Substitutions in a minibinder against a Spirochaetota acylphosphatase

The target is an acylphosphatase from Spirochaetota, possibly a single domain of it.

Target sequence: MTAVRVRVHGRVQGVGFRYSTRYKAQELGITGWVRNEFDGTVLVEAEGNEEAIKSFVSWLKTGPPPARVESVDVQKKAPTESWRRFSVR

Starting minibinder: MEEVEREVAEAKDFQELALTANRLLKEGFRRGNVKEVAKAILRALNEKGLSPETRRYVFGIIGLDAMSEVLGLGDEISPEEFERYVRELLA

Backbone model:
Amino acid sequence: MTAVRVRVHGRVQGVGFRYSTRYKAQELGITGWVRNEFDGTVLVEAEGNEEAIKSFVSWLKTGPPPARVESVDVQKKAPTESWRRFSVR
Amino acid sequence: MEEVEREVAEAKDFQELALTANRLLKEGFRRGNVKEVAKAILRALNEKGLSPETRRYVFGIIGLDAMSEVLGLGDEISPEEFERYVRELLA
């Protein structure tokens, strides 16, 4: 079980990023959440097996087609094991 | 609705289209005329000759994002409810 906090920078709000992220997390069996931040970034917290998290972070570096991801900040964290699904906030 | 169609027609790429559609649909939800806005967007998309995949993204993903943001639904909408909503939006 691996957990990460990811901040996604770029032209990433208003382009379907949050719901595309939920779909991707569901495909990979990942729990957590995604939200838009006031500073224009998208923030994600995710827990899952190590390979799924690796794939998920790789996807976040690109996002859905209308997004323009400029960078991601990834922080590994201790699993909380408190989420049962992946939510959009 | 002329202004809605004009803004969509003026979008130069998929990113501009997504941002424009998101804003217009949110305004439609807030004002209570989202069906009229959606139909105007659809007319403009048809005139641009865009792919069925692009139309589905606009009304599925962007529309869901806009509705959720304005109505505060988060992930409470089931796939069945959302599919019904999209059908009504496009009727």

All structures and binding outcomes here are computed predictions, not measurements.

Candidate 1. N22L replaces an asparagine in the binder's helix 2 that rests against G14, in a target loop. The candidate is expected to be a much weaker binder than the starting design. It has no reliable bound pose, so its contacts are unknown. Glycine lets a partner approach the backbone closely, and branched, nonpolar leucine may fit that spot poorly.

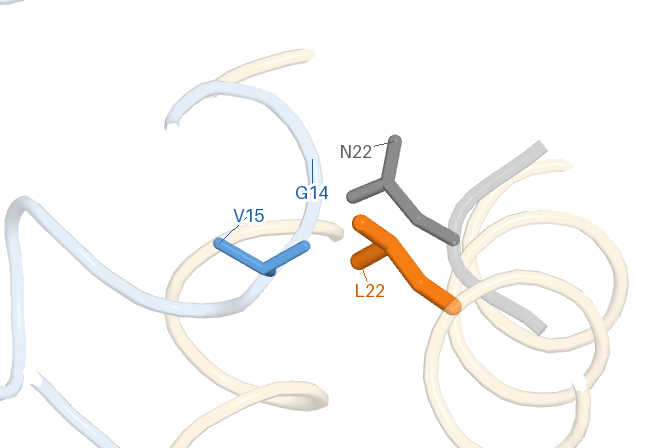
N22L beside target G14 and V15, with the old side chain in gray, the new one in orange and target residues in blue. Dashes in these pictures mark polar contacts in a single prediction; a bond that most other predictions lack is treated as absent in the text.

Candidate 2. The starting design receives N22A and D75S. Binder N22 touches target G14, while D75, in a binder loop, forms a salt bridge with target R85 and hydrogen-bonds to S87. A much weaker binder is expected, and no dependable pose emerges. Alanine gives up the amide and serine gives up the charge, but either loss could be responsible.

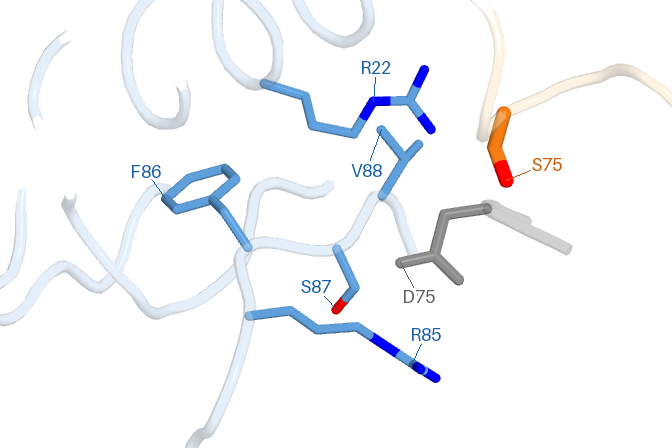
D75S with target R22, R85, F86, S87 and V88.

Candidate 3. Q15T shortens a helix 2 residue of the binder that lies against target R11 and hydrogen-bonds to it and to the P66 backbone. This candidate is expected to be a stronger binder and becomes the best design so far. Threonine keeps the bond to P66 and trades R11 for packing and a hydrogen bond with target R68. Its shorter, less flexible side chain may hold the backbone bond at a lower entropic cost.

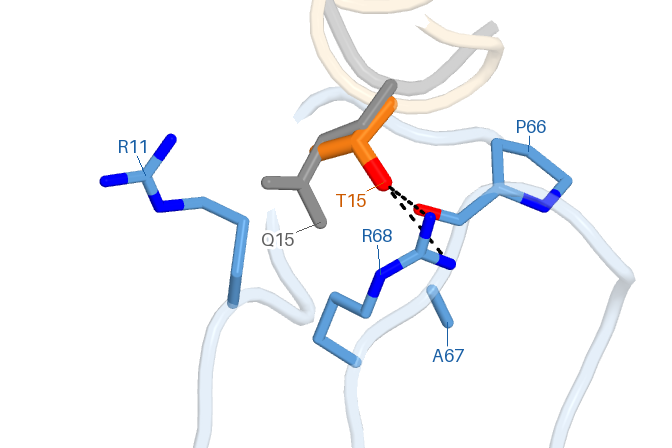
Q15T with target R11, P66, A67 and R68.

Candidate 4. Y57R, in the binder's helix 4, replaces a tyrosine that packs against target V15, P64 and P66 and hydrogen-bonds to S20 and the V15 backbone. Compared with the best design so far, it is expected to be a much weaker binder. Arginine makes no lasting contact. Binder T15 gains target R11 and binder D65 gains G16, but binder L19, I61 and I62 lose target R11, Y23 and V15, respectively. A flexible, charged chain probably cannot replace a ring that covers nonpolar surface while positioning a hydroxyl.

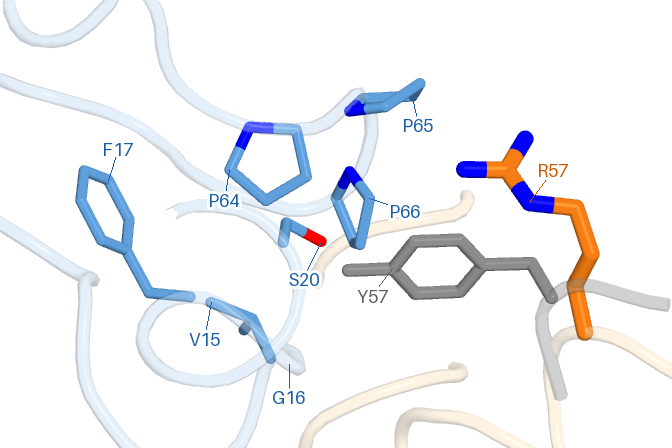
Y57R among target V15, S20, P64 and P66.

Candidate 5. F14Q and L19F both alter the binder's helix 2, where F14 lies on target P65 and P66 and L19 touches R11, G14 and V15. The pair is expected to make a much weaker binder, for which no trustworthy pose is found. Glutamine removes an aromatic face well suited to proline rings, and phenylalanine may crowd the glycine loop. Their effects cannot be separated.

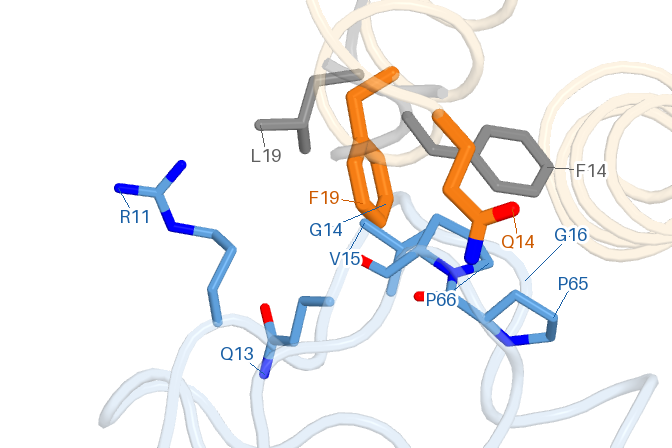
F14Q and L19F, laid onto the earlier design's pose, near target R11, G14, V15, P65 and P66.

Candidate 6. S68I replaces a serine in the binder's helix 4 that touches and hydrogen-bonds to target Y19. The expectation is a weaker binder. Isoleucine still packs against Y19 but cannot make the hydrogen bond. Its stiff, beta-branched side chain is also less comfortable in a helix and may offer too little in return.

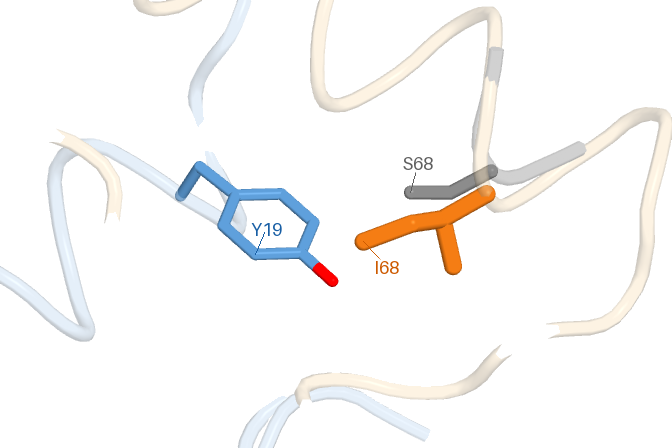
S68I next to target Y19.

Candidate 7. L64Y is combined with D75V. Binder L64, in helix 4, packs against target Y19. Binder D75 now forms its salt bridge with target R22 and hydrogen-bonds to S87 and the V88 backbone. This candidate is expected to be a weaker binder. Tyrosine keeps the Y19 contact, valine has no stable partner, and the backbone of binder G74 loses its hydrogen bond to Y19. The lost polar contacts are a plausible cause, though the tyrosine may contribute.

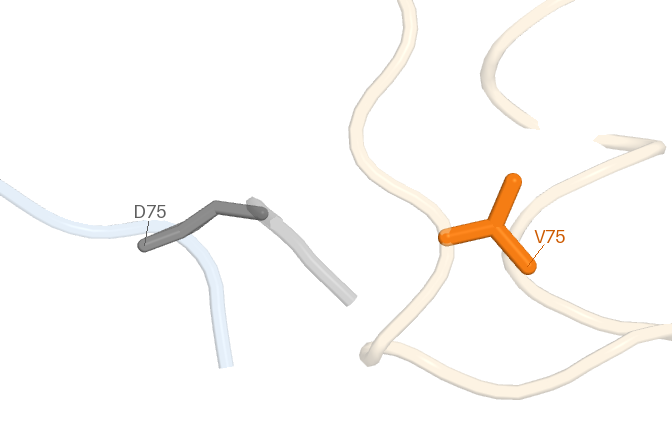
D75V, with the old binder laid onto the new pose and no target residue near enough to be drawn.

Candidate 8. F14L and D65F change one residue each in binder helices 2 and 4. F14 covers target P65 and P66, and D65 forms a salt bridge with target R18 while touching Y19. The result is expected to be a much weaker binder. With no reliable pose, the explanation is tentative: leucine offers the prolines less flat surface, and phenylalanine puts a bulky, uncharged ring where R18 had an acidic partner.

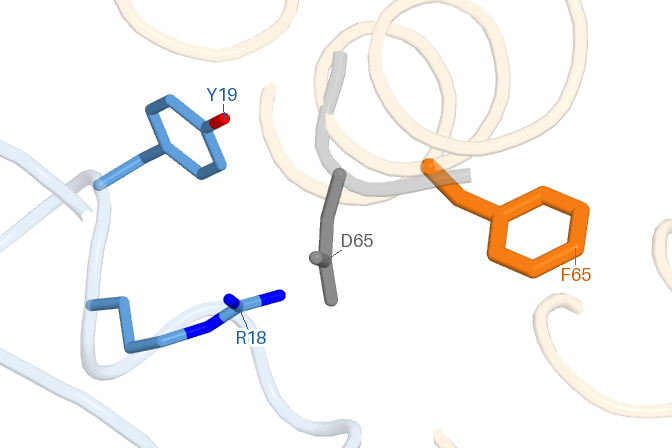
D65F, laid onto the earlier design's pose, beside target R18 and Y19.

Candidate 9. S68M comes with Y85K. Binder S68 touches and hydrogen-bonds to target Y19, whereas Y85, in the binder's helix 5, has no consistent target contact. Together they are expected to give a stronger binder, and both carry forward with T15. Methionine packs against target Y19, V88 and R89, while lysine stays off the interface. The backbones of binder D75 and I77 gain hydrogen bonds to target R22. Binder Y57 loses its packing on V15, I61 loses Y23, and D75 loses its bond to S87. Longer and more flexible than isoleucine, methionine may repay the missing serine bond with broader packing, although K85 could matter indirectly.

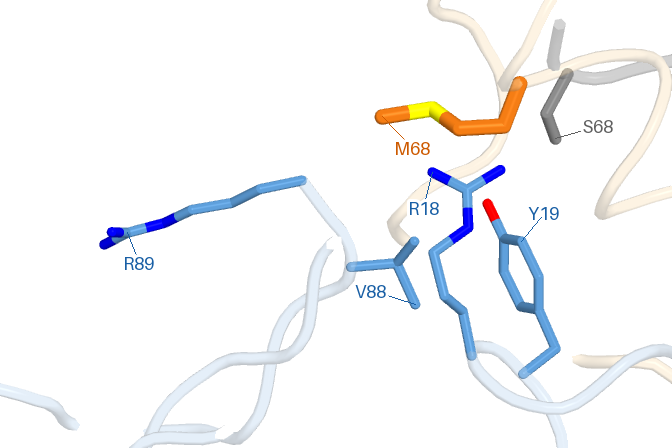
S68M with target R18, Y19, V88 and R89.

Candidate 10. A18S adds a hydroxyl to a helix 2 alanine of the binder, tucked against target V15 and P66. It is expected to be about as strong a binder as the best design so far, and is not kept. Serine touches the same residues without a new hydrogen bond, suggesting that either small side chain fits.

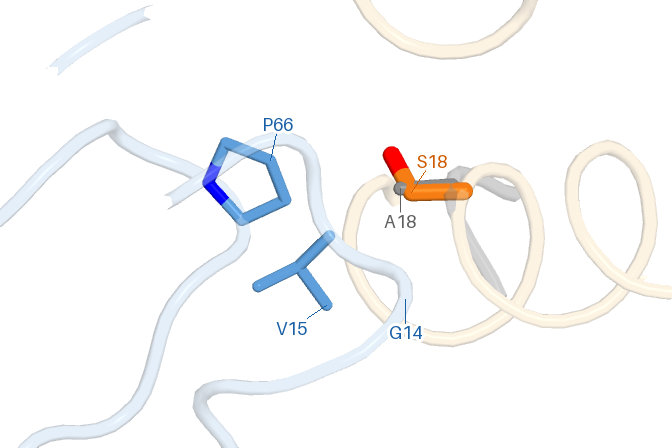
A18S with target G14, V15 and P66.

Candidate 11. E80R reverses the charge of a residue in the binder's helix 5 that only grazes target Y23. A weaker binder is expected. Arginine finds no steady partner, binder I61 loses target Y19, and binder M68 loses V88 and R89. The glutamate's slight contact explains little, but its negative charge may complement this arginine-rich target from a distance.

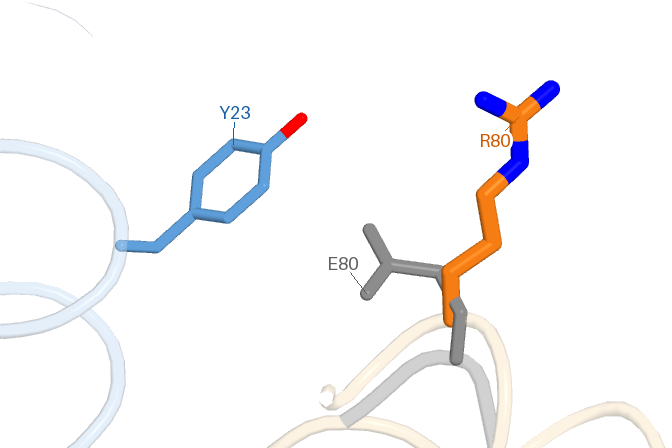
E80R near target Y23.

Candidate 12. A18S is paired with I62V. Binder A18 sits against target V15 and P66, and I62, in helix 4, also packs against V15. This combination is expected to be a much weaker binder. Serine keeps both contacts, but valine only brushes target G14, V15 and G16. Since A18S alone makes little difference, I62V is the likely cause: one methylene group fewer seems to leave V15 poorly enclosed.

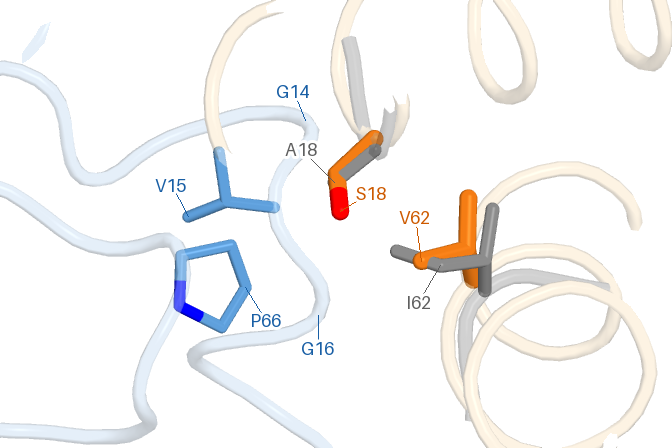
A18S and I62V around target G14, V15, G16 and P66.

Candidate 13. E80Q swaps the acid for an amide at the binder position that skims target Y23. The candidate is expected to be a weaker binder. Glutamine makes fuller contact with Y23, so the contacts do not explain the decline. Like E80R, it removes a negative charge, which supports an electrostatic explanation.

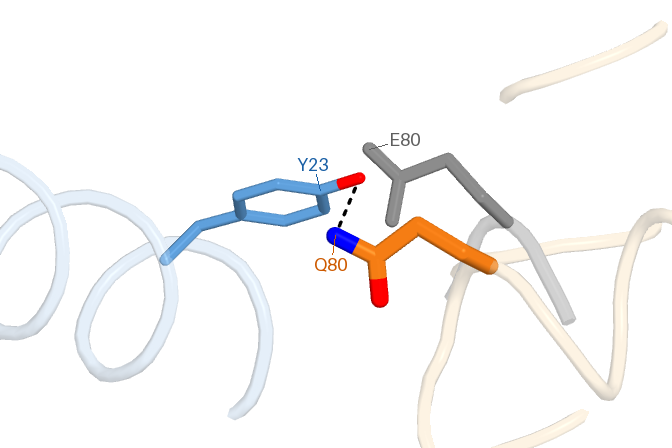
E80Q beside target Y23.

Candidate 14. P79E and E80D change neighbors in the binder's helix 5 that lightly touch target R22 and Y23, respectively. They are expected to produce a much weaker binder, and no dependable pose is obtained. Extra negative charge is evidently not enough. Proline may shape the start of this helix, or aspartate may be too short to stand in for glutamate, but neither is tested alone.

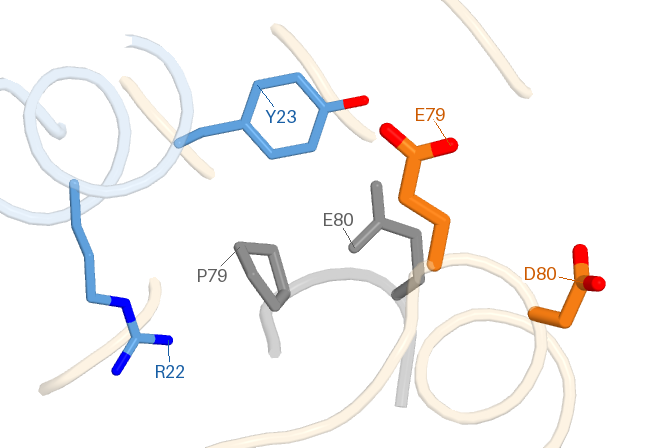
P79E and E80D, laid onto the earlier design's pose, near target R22 and Y23.

Candidate 15. L42R, in the binder's helix 3, accompanies F82E, in helix 5. Neither original residue has a steady target contact. This candidate is expected to be a stronger binder and becomes the best design so far. R42 stays clear of the target, while E82 forms a salt bridge with target R22. Binder P79 now packs against R22, I61 regains target Y23, and E83 hydrogen-bonds to Y23. Binder M68 loses V88 and R89, and the D75 backbone loses its bond to R22. The salt bridge plausibly draws helix 5 onto the target's helix, though an indirect role for R42 remains possible.

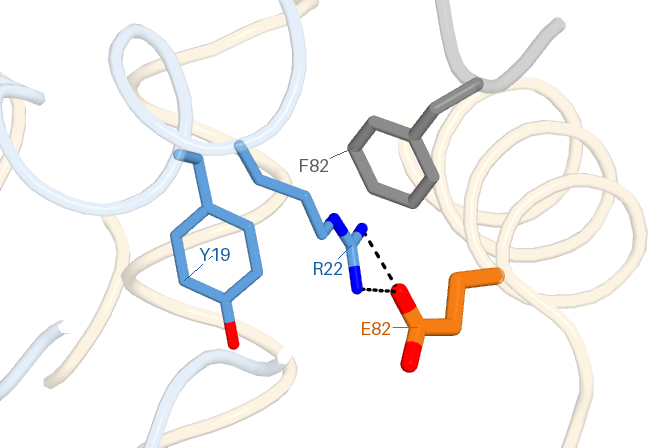
F82E with target Y19 and R22, the old binder laid onto the new pose.

Candidate 16. L19D and N22V alter the binder's helix 2, where L19 packs against target G14 and V15 and N22 touches G14. A much weaker binder is expected, with no reliable pose. Aspartate puts a charge on a nonpolar contact, and valine, like leucine and alanine before it, removes the amide at position 22. Either could be at fault.

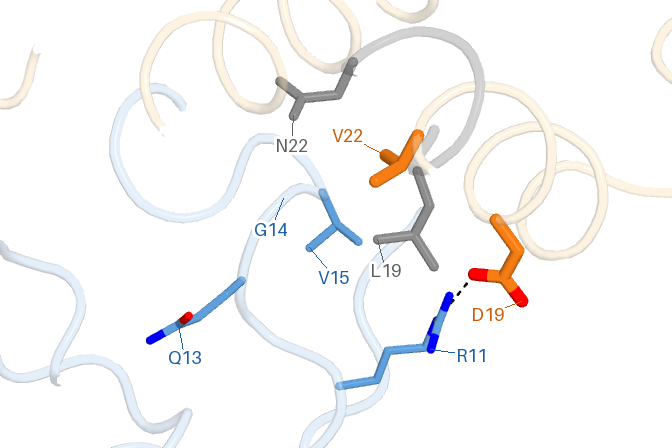
L19D and N22V with target R11, Q13, G14 and V15.

The best design overall is candidate 15, which carries Q15T, L42R, S68M, F82E and Y85K. It is expected to be a much stronger binder than the starting design, and its interface is predicted with confidence.

Final sequence: MEEVEREVAEAKDFTELALTANRLLKEGFRRGNVKEVAKAIRRALNEKGLSPETRRYVFGIIGLDAMMEVLGLGDEISPEEEERKVRELLA

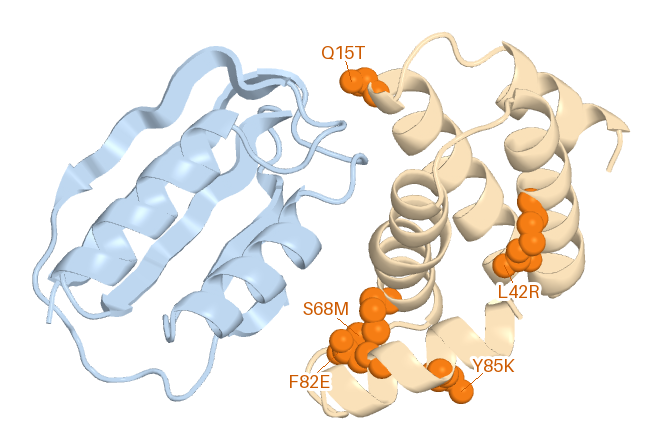
The final complex, with the target in pale blue, the binder in pale orange and side chains that differ from the start as orange spheres.

The predictions favor a close, largely nonpolar fit around the target's G14–G16 and P64–P66 loops. Binder Y57 supplies both a ring and hydrogen bonds, I62 reaches target V15, and position 18 stays small, as alanine or serine. Threonine is preferred to glutamine at binder position 15, where it bonds to the target's P66 backbone. Binder F14, L19 and N22 appear worth keeping, although only N22 is tested alone.

Along the target's helix, the predictions favor nonpolar side chains around Y19, supplied by binder I61, L64 and M68, and acids facing the arginines. Binder D65 and E69 pair with target R18, and E82 pairs with R22, supported by P79 on R22 and E83 on Y23. Glutamate is also preferred at binder position 80 despite little direct contact. The support for M68 and E82 comes from paired substitutions.

The predictions argue against arginine at binder position 57, valine at 62, isoleucine at 68, nonpolar replacements for N22 and loss of the charge at 80. Less certainly, they also discourage removing D65, D75 or P79.